# Shaping a nanobody against a Rieske domain

A cysteine set between a proline and a histidine marks the binding site on our target, a Rieske domain-containing protein from an unclassified Alkalinema. The binder is a 116-residue nanobody. Nothing here is measured: structures and binding effects are all computational predictions.

Target sequence: MKRRNFLQWFGLGGLMVNLPTGLVAMLSGCKASVAEGFRKVGSIAELDEKGFFFQEYFTANPLLVVRQPKTPNTLTAVDPICTHQGCVVNWQKEKGAFVCPCHGAVFSPEGKVLQGPADRDLPTYPVELRGQEIWVSSR

Starting nanobody: QVQLQESGGGLVQAGGSLRLSCVASGRNTTLNNVVWFRQAPGKERKFVAAIFYRYLNYAESVKGRFTISRDNAKNTVHLQMNSLKPEDTAVYYCHSWLRGSAGSYWGKGTQVTVSS

Computed backbone of the complex, before any changes:
């Protein structure tokens, strides 16, 4: 029936000699985390205190998360590297927009270009609010 | 309060070098981001170079001649300006928005004059 599933057994007794089922968990944990893509990055309390959540090292690029002004239960997670020339945008809550400090490009709360010189939207990430935690997918 | 101050401007002959510094003062403030602008007489303020943590960016007109860097120990950002041209003559401003800050901050500017 499932004899071909010996690929999982390919750990070859290697799932650690009798120790553990824990051997499987370690491999699964590492790969499952990458395959799922979502990870906890921070708390909504920090975002609400500052008006945004920023993480310097998310992928090769930083992460910026905000509440959408018109639908505050919805979060936006962006790569904040300006698509014009690579300056990091800031969130201007009073304008409800991301603004590049270098040349004044403006992006909507959803990361869409509203004003040049940028001509491409900010890349976005899937983001979820799970209880009080911010979870973001790098995929 | 956070304050930014530029230094290192002056008069230099074409082909020469200057090193500008932007220093932040204030409680618990790391100068992780600075944008250098310059403003020539009667002209708009223009982007020169930016540093945000490890991310660097340069205006095309200065690429290869100017280098922006950060000295974490002194909480200072430098703009090394080499091969200066008369067209580089301007007041140079540093500008920053700081993590946890609602606004942005400008220095008062430092004059750079490049004689031909």
């Amino acid at each position: 029936m499932k004899r071909r599933n010996f690929l999982q057994w390919f750990g070859l007794g290697g799932l650690m000699v009798n120790l553990p089922t824990g051997l499987v968990a370690m491999l699964s944990g590492c790969k499952a985390s990458v395959a799922e893509g979502f990870r906890k990055v921070g708390s909504i309390a920090e975002l609400d205190e500052k008006g945004f959540f920023f993480q310097e090292y998310f992928t090769a690029n930083p992460l910026l998360v905000v509440r959408q002004p018109k639908t505050p239960n919805t979060l936006t997670a962006v790569d904040p590297i300006c698509t014009h020339q690579g300056c990091v945008v800031n969130w201007q809550k009073e304008k409800g927009a991301f603004v590049c400090p270098c040349h004044g490009a403006v992006f909507s709360p959803e990361g869409k270009v509203l004003q040049g010189p940028a001509d491409r939207d900010l890349p976005t990430y899937p983001v979820e609010l799970r209880g009080q935690e911010i979870w973001v997918s790098s995929r | 309060q956070v304050q930014l101050q530029e230094s290192g401007g002056g008069l230099v002959q074409a082909g020469g070098s200057l090193r500008l510094s932007c220093v932040a003062s204030g409680r618990n403030t790391t100068l992780n981001n600075v944008v250098w602008f310059r403003q020539a007489p009667g002209k708009e303020r223009k982007f020169v170079a930016a540093i945000f943590y490890r991310y660097l960016n340069y205006a095309e007109s200065v690429k290869g001649r100017f280098t922006i860097s950060r000295d974490n120990a002194k909480n200072t950002v430098h703009l090394q300006m080499n091969s200066l041209k008369p067209e580089d003559t301007a007041v140079y401003y540093c500008h920053s928005w700081l993590r946890g800050s609602a606004g942005s901050y400008w220095g008062k500017g430092t004059q750079v004059t490049v004689s031909s």

Numbering runs sequentially along each chain rather than by an antibody scheme. Target residues are always labelled as such, and all others belong to the binder.

At the start, framework residues Phe37 and Phe47 cover that cysteine, target Cys102. The CDR2 loop lies against target Phe54, Tyr57 and Val88, while CDR1 and CDR3 meet target Pro101. Each step modifies the working design, meaning the best one so far.

## Step 1: Phe52 to Leu, Arg54 to Asn

Q: Are these substitutions likely to make the binder stickier toward the target?

A: No, it is predicted to be far less sticky, so both are dropped. In CDR2, Phe52 rests on target Phe54 and Val88, and Arg54 on target Tyr57. Smaller side chains may leave these surfaces uncovered, but the variant cannot be placed reliably.

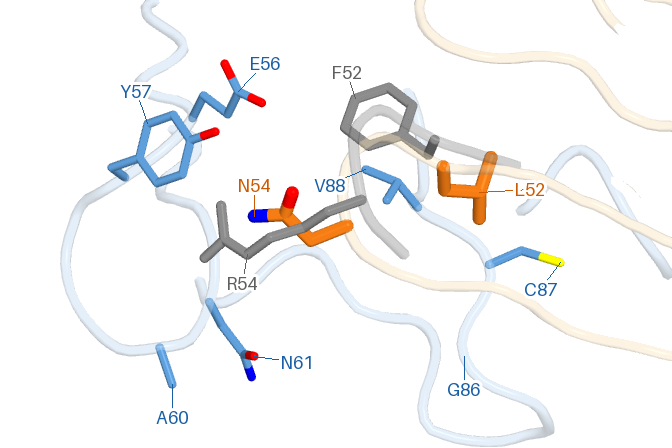
Phe52 to Leu and Arg54 to Asn, overlaid on the earlier pose near target Tyr57 and Val88, with old side chains gray, new ones orange and target residues blue. Here and below, any dashes link polar atoms that lie close in one sampled model; the text follows the consensus of the predictions, so the two can differ.

## Step 2: Trp97 to Lys

Q: What does Trp97 to Lys do to binding?

A: It weakens predicted binding, so tryptophan stays. This CDR3 ring lies against target Asn90 and Pro101. Lysine's contacts are uncertain, but a thin, charged chain is probably a poor stand-in for a broad ring.

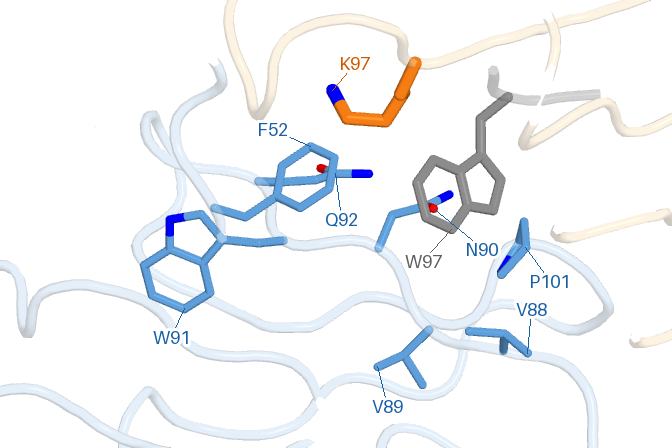
Trp97 to Lys, near target Asn90 and Pro101.

## Step 3: Phe52 to Leu, Tyr53 to Leu

Q: Good or bad for binding: leucine at both CDR2 positions?

A: Very bad, the prediction says, and neither is kept. Both original rings touch target Phe54, and Tyr53 also meets target Glu56. Lost aromatic packing may be responsible, though no dependable structure emerges to check.

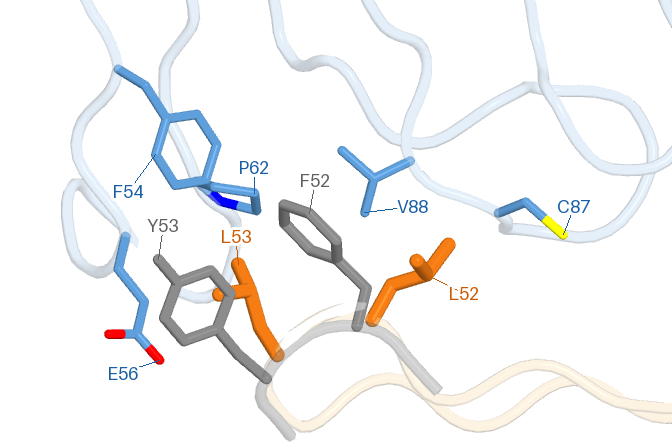
Phe52 to Leu and Tyr53 to Leu, overlaid on the earlier pose near target Phe54 and Glu56.

## Step 4: Arg54 to Tyr

Q: So if I introduce Arg54 to Tyr, does binding go down?

A: Yes, predicted binding drops, so arginine remains. Its flexible, positive chain may suit target Tyr57 better than a rigid ring does, although the variant's position is uncertain.

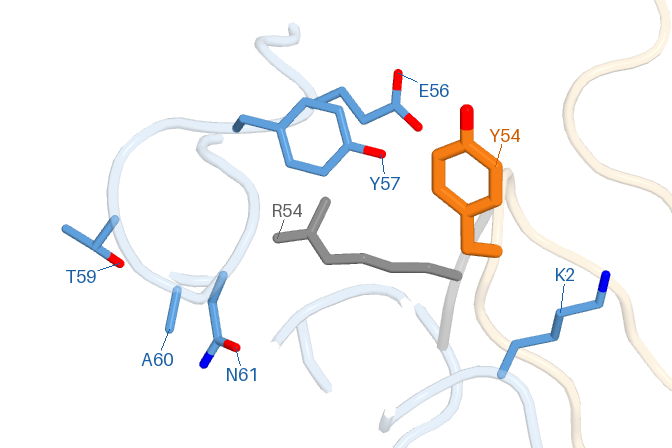
Arg54 to Tyr, near target Glu56 and Tyr57.

## Step 5: Tyr55 to Trp, Asn57 to Leu

Q: Can this CDR2 pair be regarded as beneficial?

A: No, it is predicted to be highly detrimental and is discarded. Tyr55 sits on target Pro62, while Asn57 touches target Cys87 and hydrogen-bonds to the backbone of target Gln85. Leucine cannot make that bond, and added bulk may crowd the site, but the new contacts are unresolved.

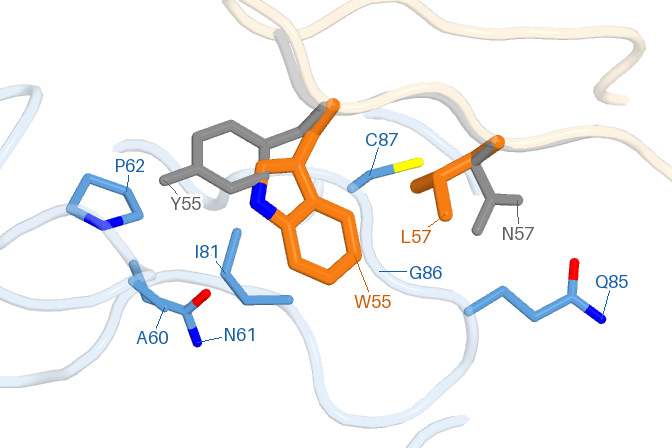
Tyr55 to Trp and Asn57 to Leu, overlaid on the earlier pose near target Pro62 and Gln85.

## Step 6: Tyr55 to Arg, Trp97 to Lys

Q: What's the binding verdict on these substitutions?

A: Unfavorable: much weaker predicted binding, so neither carries forward. The rings covering target Pro62 and Pro101 become charged chains, and no convincing complex results. Proline's nonpolar face plausibly prefers uncharged partners.

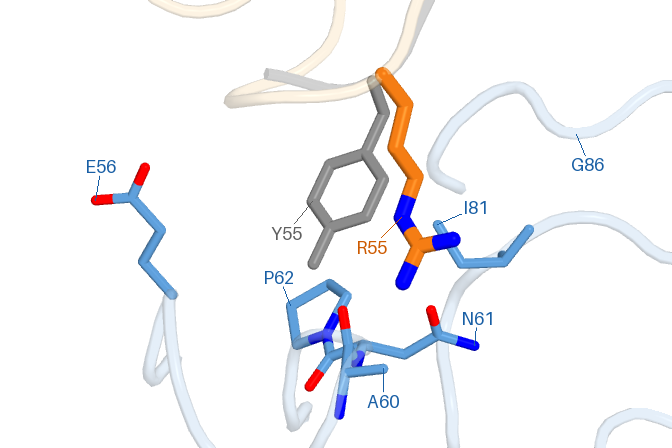
Tyr55 to Arg, overlaid on the earlier pose near target Pro62 and Ile81.

## Step 7: Leu31 to Ser, Asn33 to Gln

Q: Is this CDR1 pair likely to make the binder stickier?

A: Yes, it is predicted to be stickier, and both substitutions join the working design. Neither old residue contacts the target consistently, nor does Ser31. Gln33, however, hydrogen-bonds to target Asn90 and the backbone of target Val88, and touches target Pro101. Its extra carbon seems to supply reach, though neither substitution is tested alone.

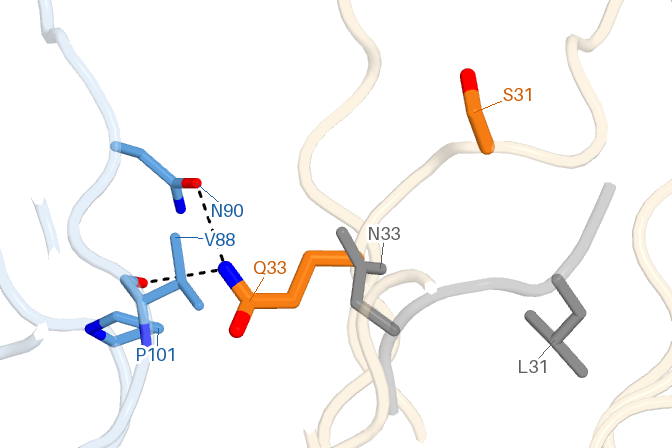
Asn33 to Gln and Leu31 to Ser, shown with target Val88, Asn90 and Pro101.

## Step 8: Tyr53 to Arg, Arg99 to Tyr

Q: What does this exchange do to binding?

A: Nothing notable; predicted binding holds steady, and the working design stands. Arg53 gives up target Phe54 but hydrogen-bonds to the backbone of target Glu56 and Ala60. In CDR3, Tyr99 loses arginine's contact with target Lys50. The binder shifts, and Gln33 loses its bond to target Asn90, so gains and losses may cancel.

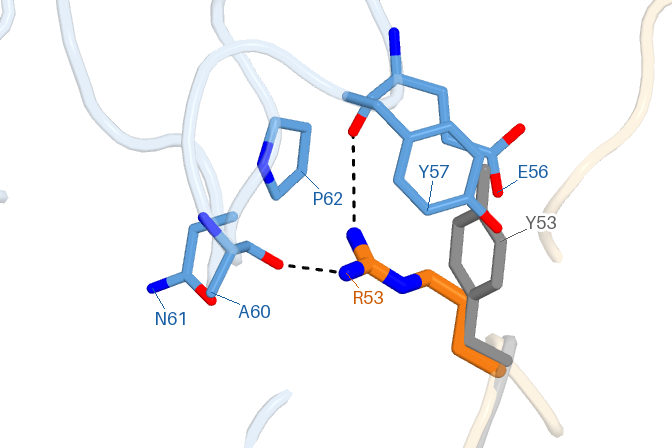
Tyr53 to Arg near target Glu56 and Ala60, with the old binder overlaid on the new pose.

## Step 9: Asn57 to Ala, Arg99 to His

Q: Good or bad for binding: alanine at 57 with histidine at 99?

A: Good, by prediction, and both are kept. Ala57 still touches target Cys87 but gives up hydrogen bonds to the backbone of target Gln85 and Gly86. Position 99 leaves target Lys50 for target Phe52 and Asn90, hydrogen-bonding to the latter as Gln33 lets go of it. Removing a positive charge beside a lysine may help, but the credit cannot be divided.

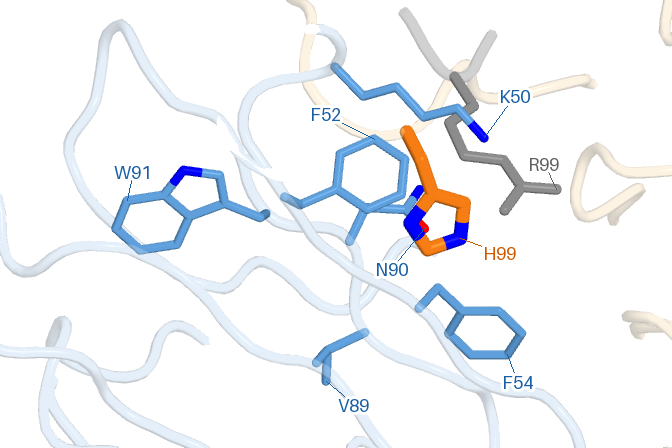
Arg99 to His, near target Lys50, Phe52 and Asn90.

## Step 10: Tyr53 to Met, Gly100 to Ala

Q: If I introduce these two, does binding go down?

A: Yes, it is predicted to drop, so both are rejected. Met53 keeps tyrosine's partners. In CDR3, Ala100 touches target Phe52 but loses glycine's backbone hydrogen bond with target Trp91, perhaps because the loop needs glycine's flexibility. The salt bridge from Arg54 to target Glu56 also disappears.

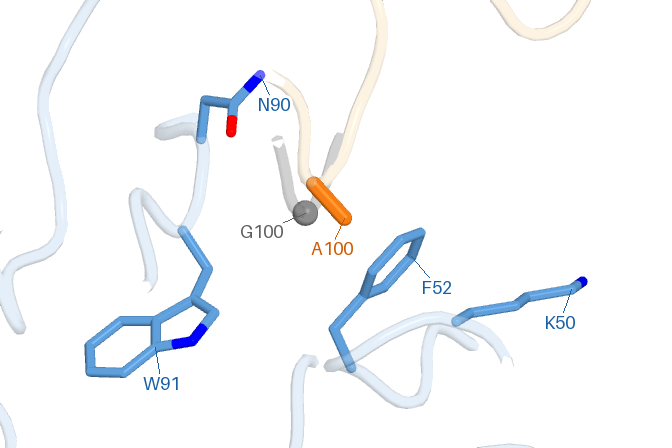
Gly100 to Ala, near target Phe52 and Trp91.

## Step 11: Tyr55 to Arg, Ser101 to Lys

Q: Can these added positive charges be regarded as beneficial?

A: No, they are detrimental to predicted binding and are left out. Arg55 still touches target Pro62 and Ile81, but loses target Asn61, Val88 and a hydrogen bond to the target Glu56 backbone. In CDR3, Ser101 only grazes target Trp91 and Glu94, and lysine finds no lasting partner.

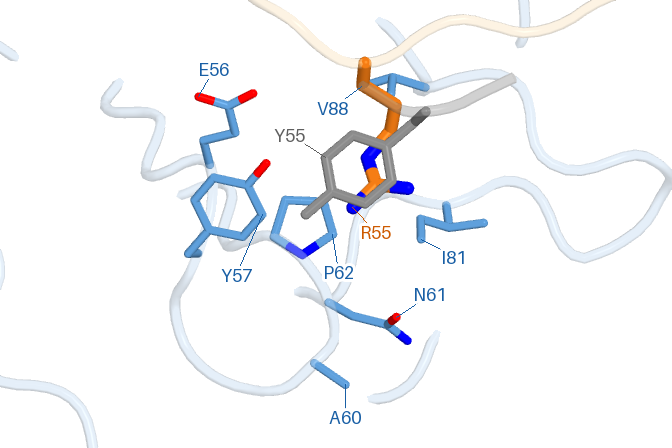
Tyr55 to Arg, near target Glu56, Pro62 and Ile81.

## Step 12: Tyr53 to Pro, Ala57 to Ser

Q: What's the verdict on this pair?

A: Unfavorable: far weaker predicted binding, so neither stays. Pro53 loses target Phe54, and Ser57 merely brushes target Cys87, where alanine packs. Arg54 and Tyr55 also lose polar contacts, suggesting that proline may distort CDR2.

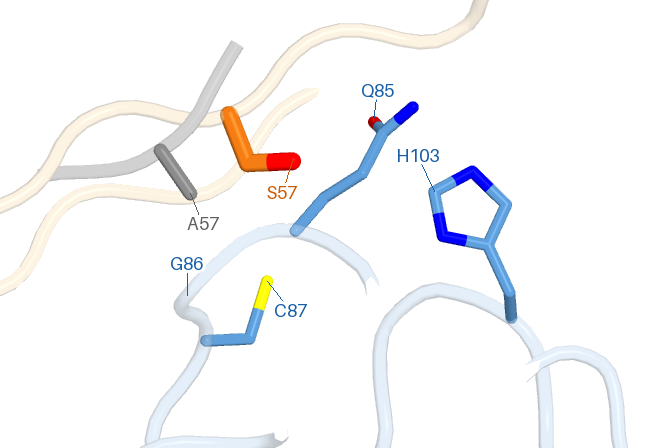
Ala57 to Ser, near target Gln85 and Cys87.

## Step 13: His99 to Gln

Q: Is His99 to Gln likely to make the binder stickier?

A: Yes, it is predicted to be stickier, and glutamine enters the working design. It keeps histidine's packing against target Phe52 and Asn90 and adds hydrogen bonds to the backbone of target Val89 and Trp91. The backbones of Leu98 and Gln99 also bond to target Asn90. An amide both donates and accepts hydrogen bonds, which probably suits this target strand.

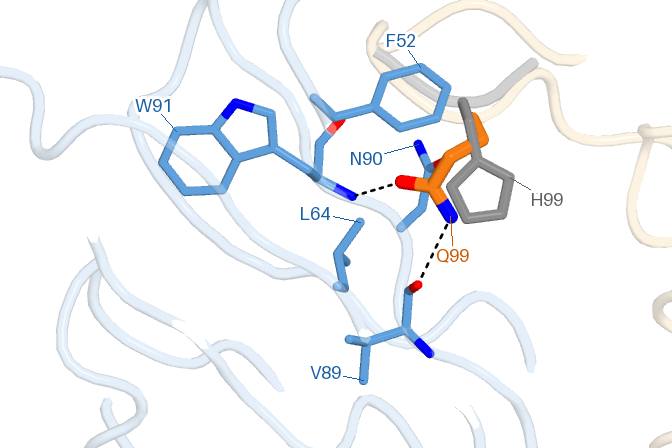
His99 to Gln, near target Val89, Asn90 and Trp91.

## Step 14: Tyr53 to Arg, Ala102 to Ser

Q: What do these substitutions do to binding?

A: They weaken predicted binding and are set aside. Arg53 gains a salt bridge with target Glu56. In CDR3, Ser102 hydrogen-bonds to target Glu94, as alanine's backbone does, but loses target Gln92. Ser101 also loses its backbone bond with target Trp91. The new charge pair apparently fails to offset the losses.

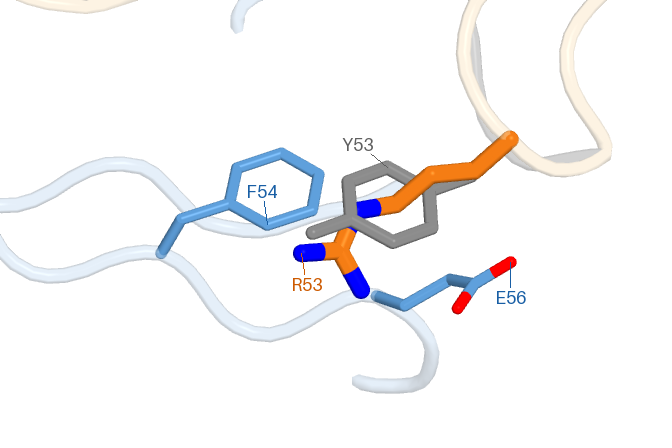
Tyr53 to Arg, near target Phe54 and Glu56.

## Step 15: Tyr53 to Trp, Tyr55 to Ile

Q: Good or bad for binding: replacing both tyrosines?

A: Neither, by prediction, so the tyrosines remain. Trp53 keeps the same partners. Ile55 holds target Pro62 and picks up target Val88, but loses tyrosine's other contacts, including the bond to the target Glu56 backbone. Arg54 gains a bond there, possibly compensating.

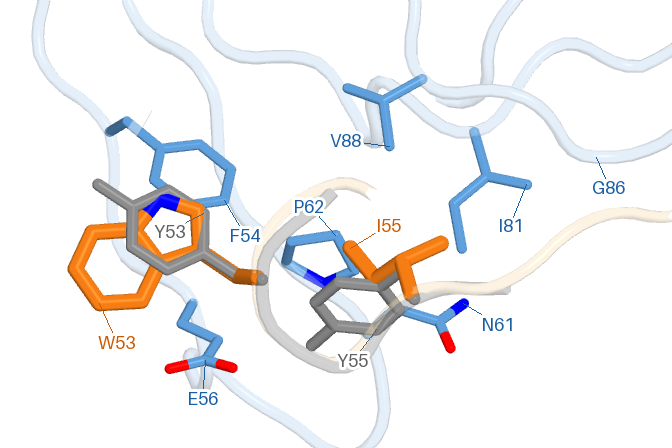
Tyr53 to Trp and Tyr55 to Ile, near target Phe54, Pro62 and Val88.

## Step 16: Trp97 to Thr, Gln99 to Asn

Q: If I introduce these smaller residues, does binding go down?

A: Yes, predicted binding drops, and neither is adopted. Thr97 hydrogen-bonds to target Asn90 but forfeits the ring's packing. Asn99 keeps the bond to target Trp91 yet loses the one to target Val89, presumably for lack of reach.

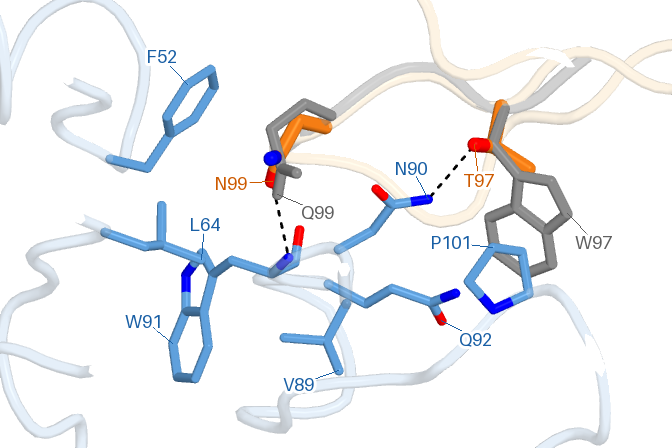
Trp97 to Thr and Gln99 to Asn, near target Val89, Asn90 and Pro101.

## What this target wants

The overall best design comes from step 13 and is predicted to bind far better than the start. It carries Leu31 to Ser, Asn33 to Gln, Asn57 to Ala and Arg99 to Gln.

Final nanobody: QVQLQESGGGLVQAGGSLRLSCVASGRNTTSNQVVWFRQAPGKERKFVAAIFYRYLAYAESVKGRFTISRDNAKNTVHLQMNSLKPEDTAVYYCHSWLQGSAGSYWGKGTQVTVSS

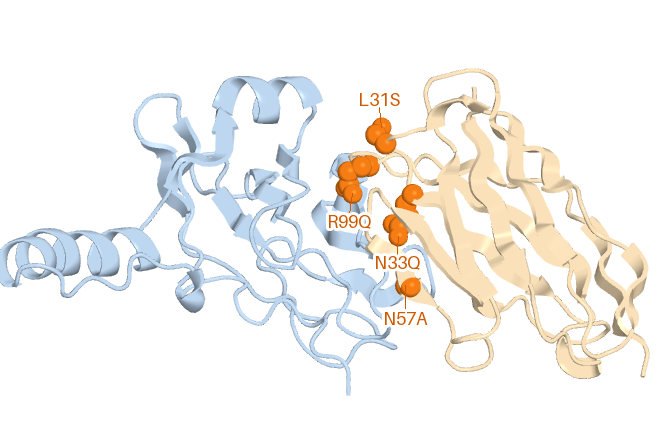
The final complex, with the target pale blue, the binder pale orange and side chains that differ from the start as orange spheres.

The predictions favor hydrogen bonds along the target backbone from Val88 to Trp91. Glutamine at 99 has the clearest support, joined by glutamine at 33 and the backbones of Gly100 and Ser101.

They also favor aromatic packing from Phe52, Tyr53 and Trp97, arginine at 54, tyrosine at 55 and a small alanine at 57. Tryptophan at 53 with isoleucine at 55 is tolerated. Phe37 and Phe47 cover target Cys102, though alternatives are untested.

The predictions argue against lysine at 97 and tyrosine at 54. With less certainty, since the evidence comes from paired substitutions, they also disfavor leucine at 52, proline at 53, arginine at 55, a shorter amide at 99 and alanine at 100.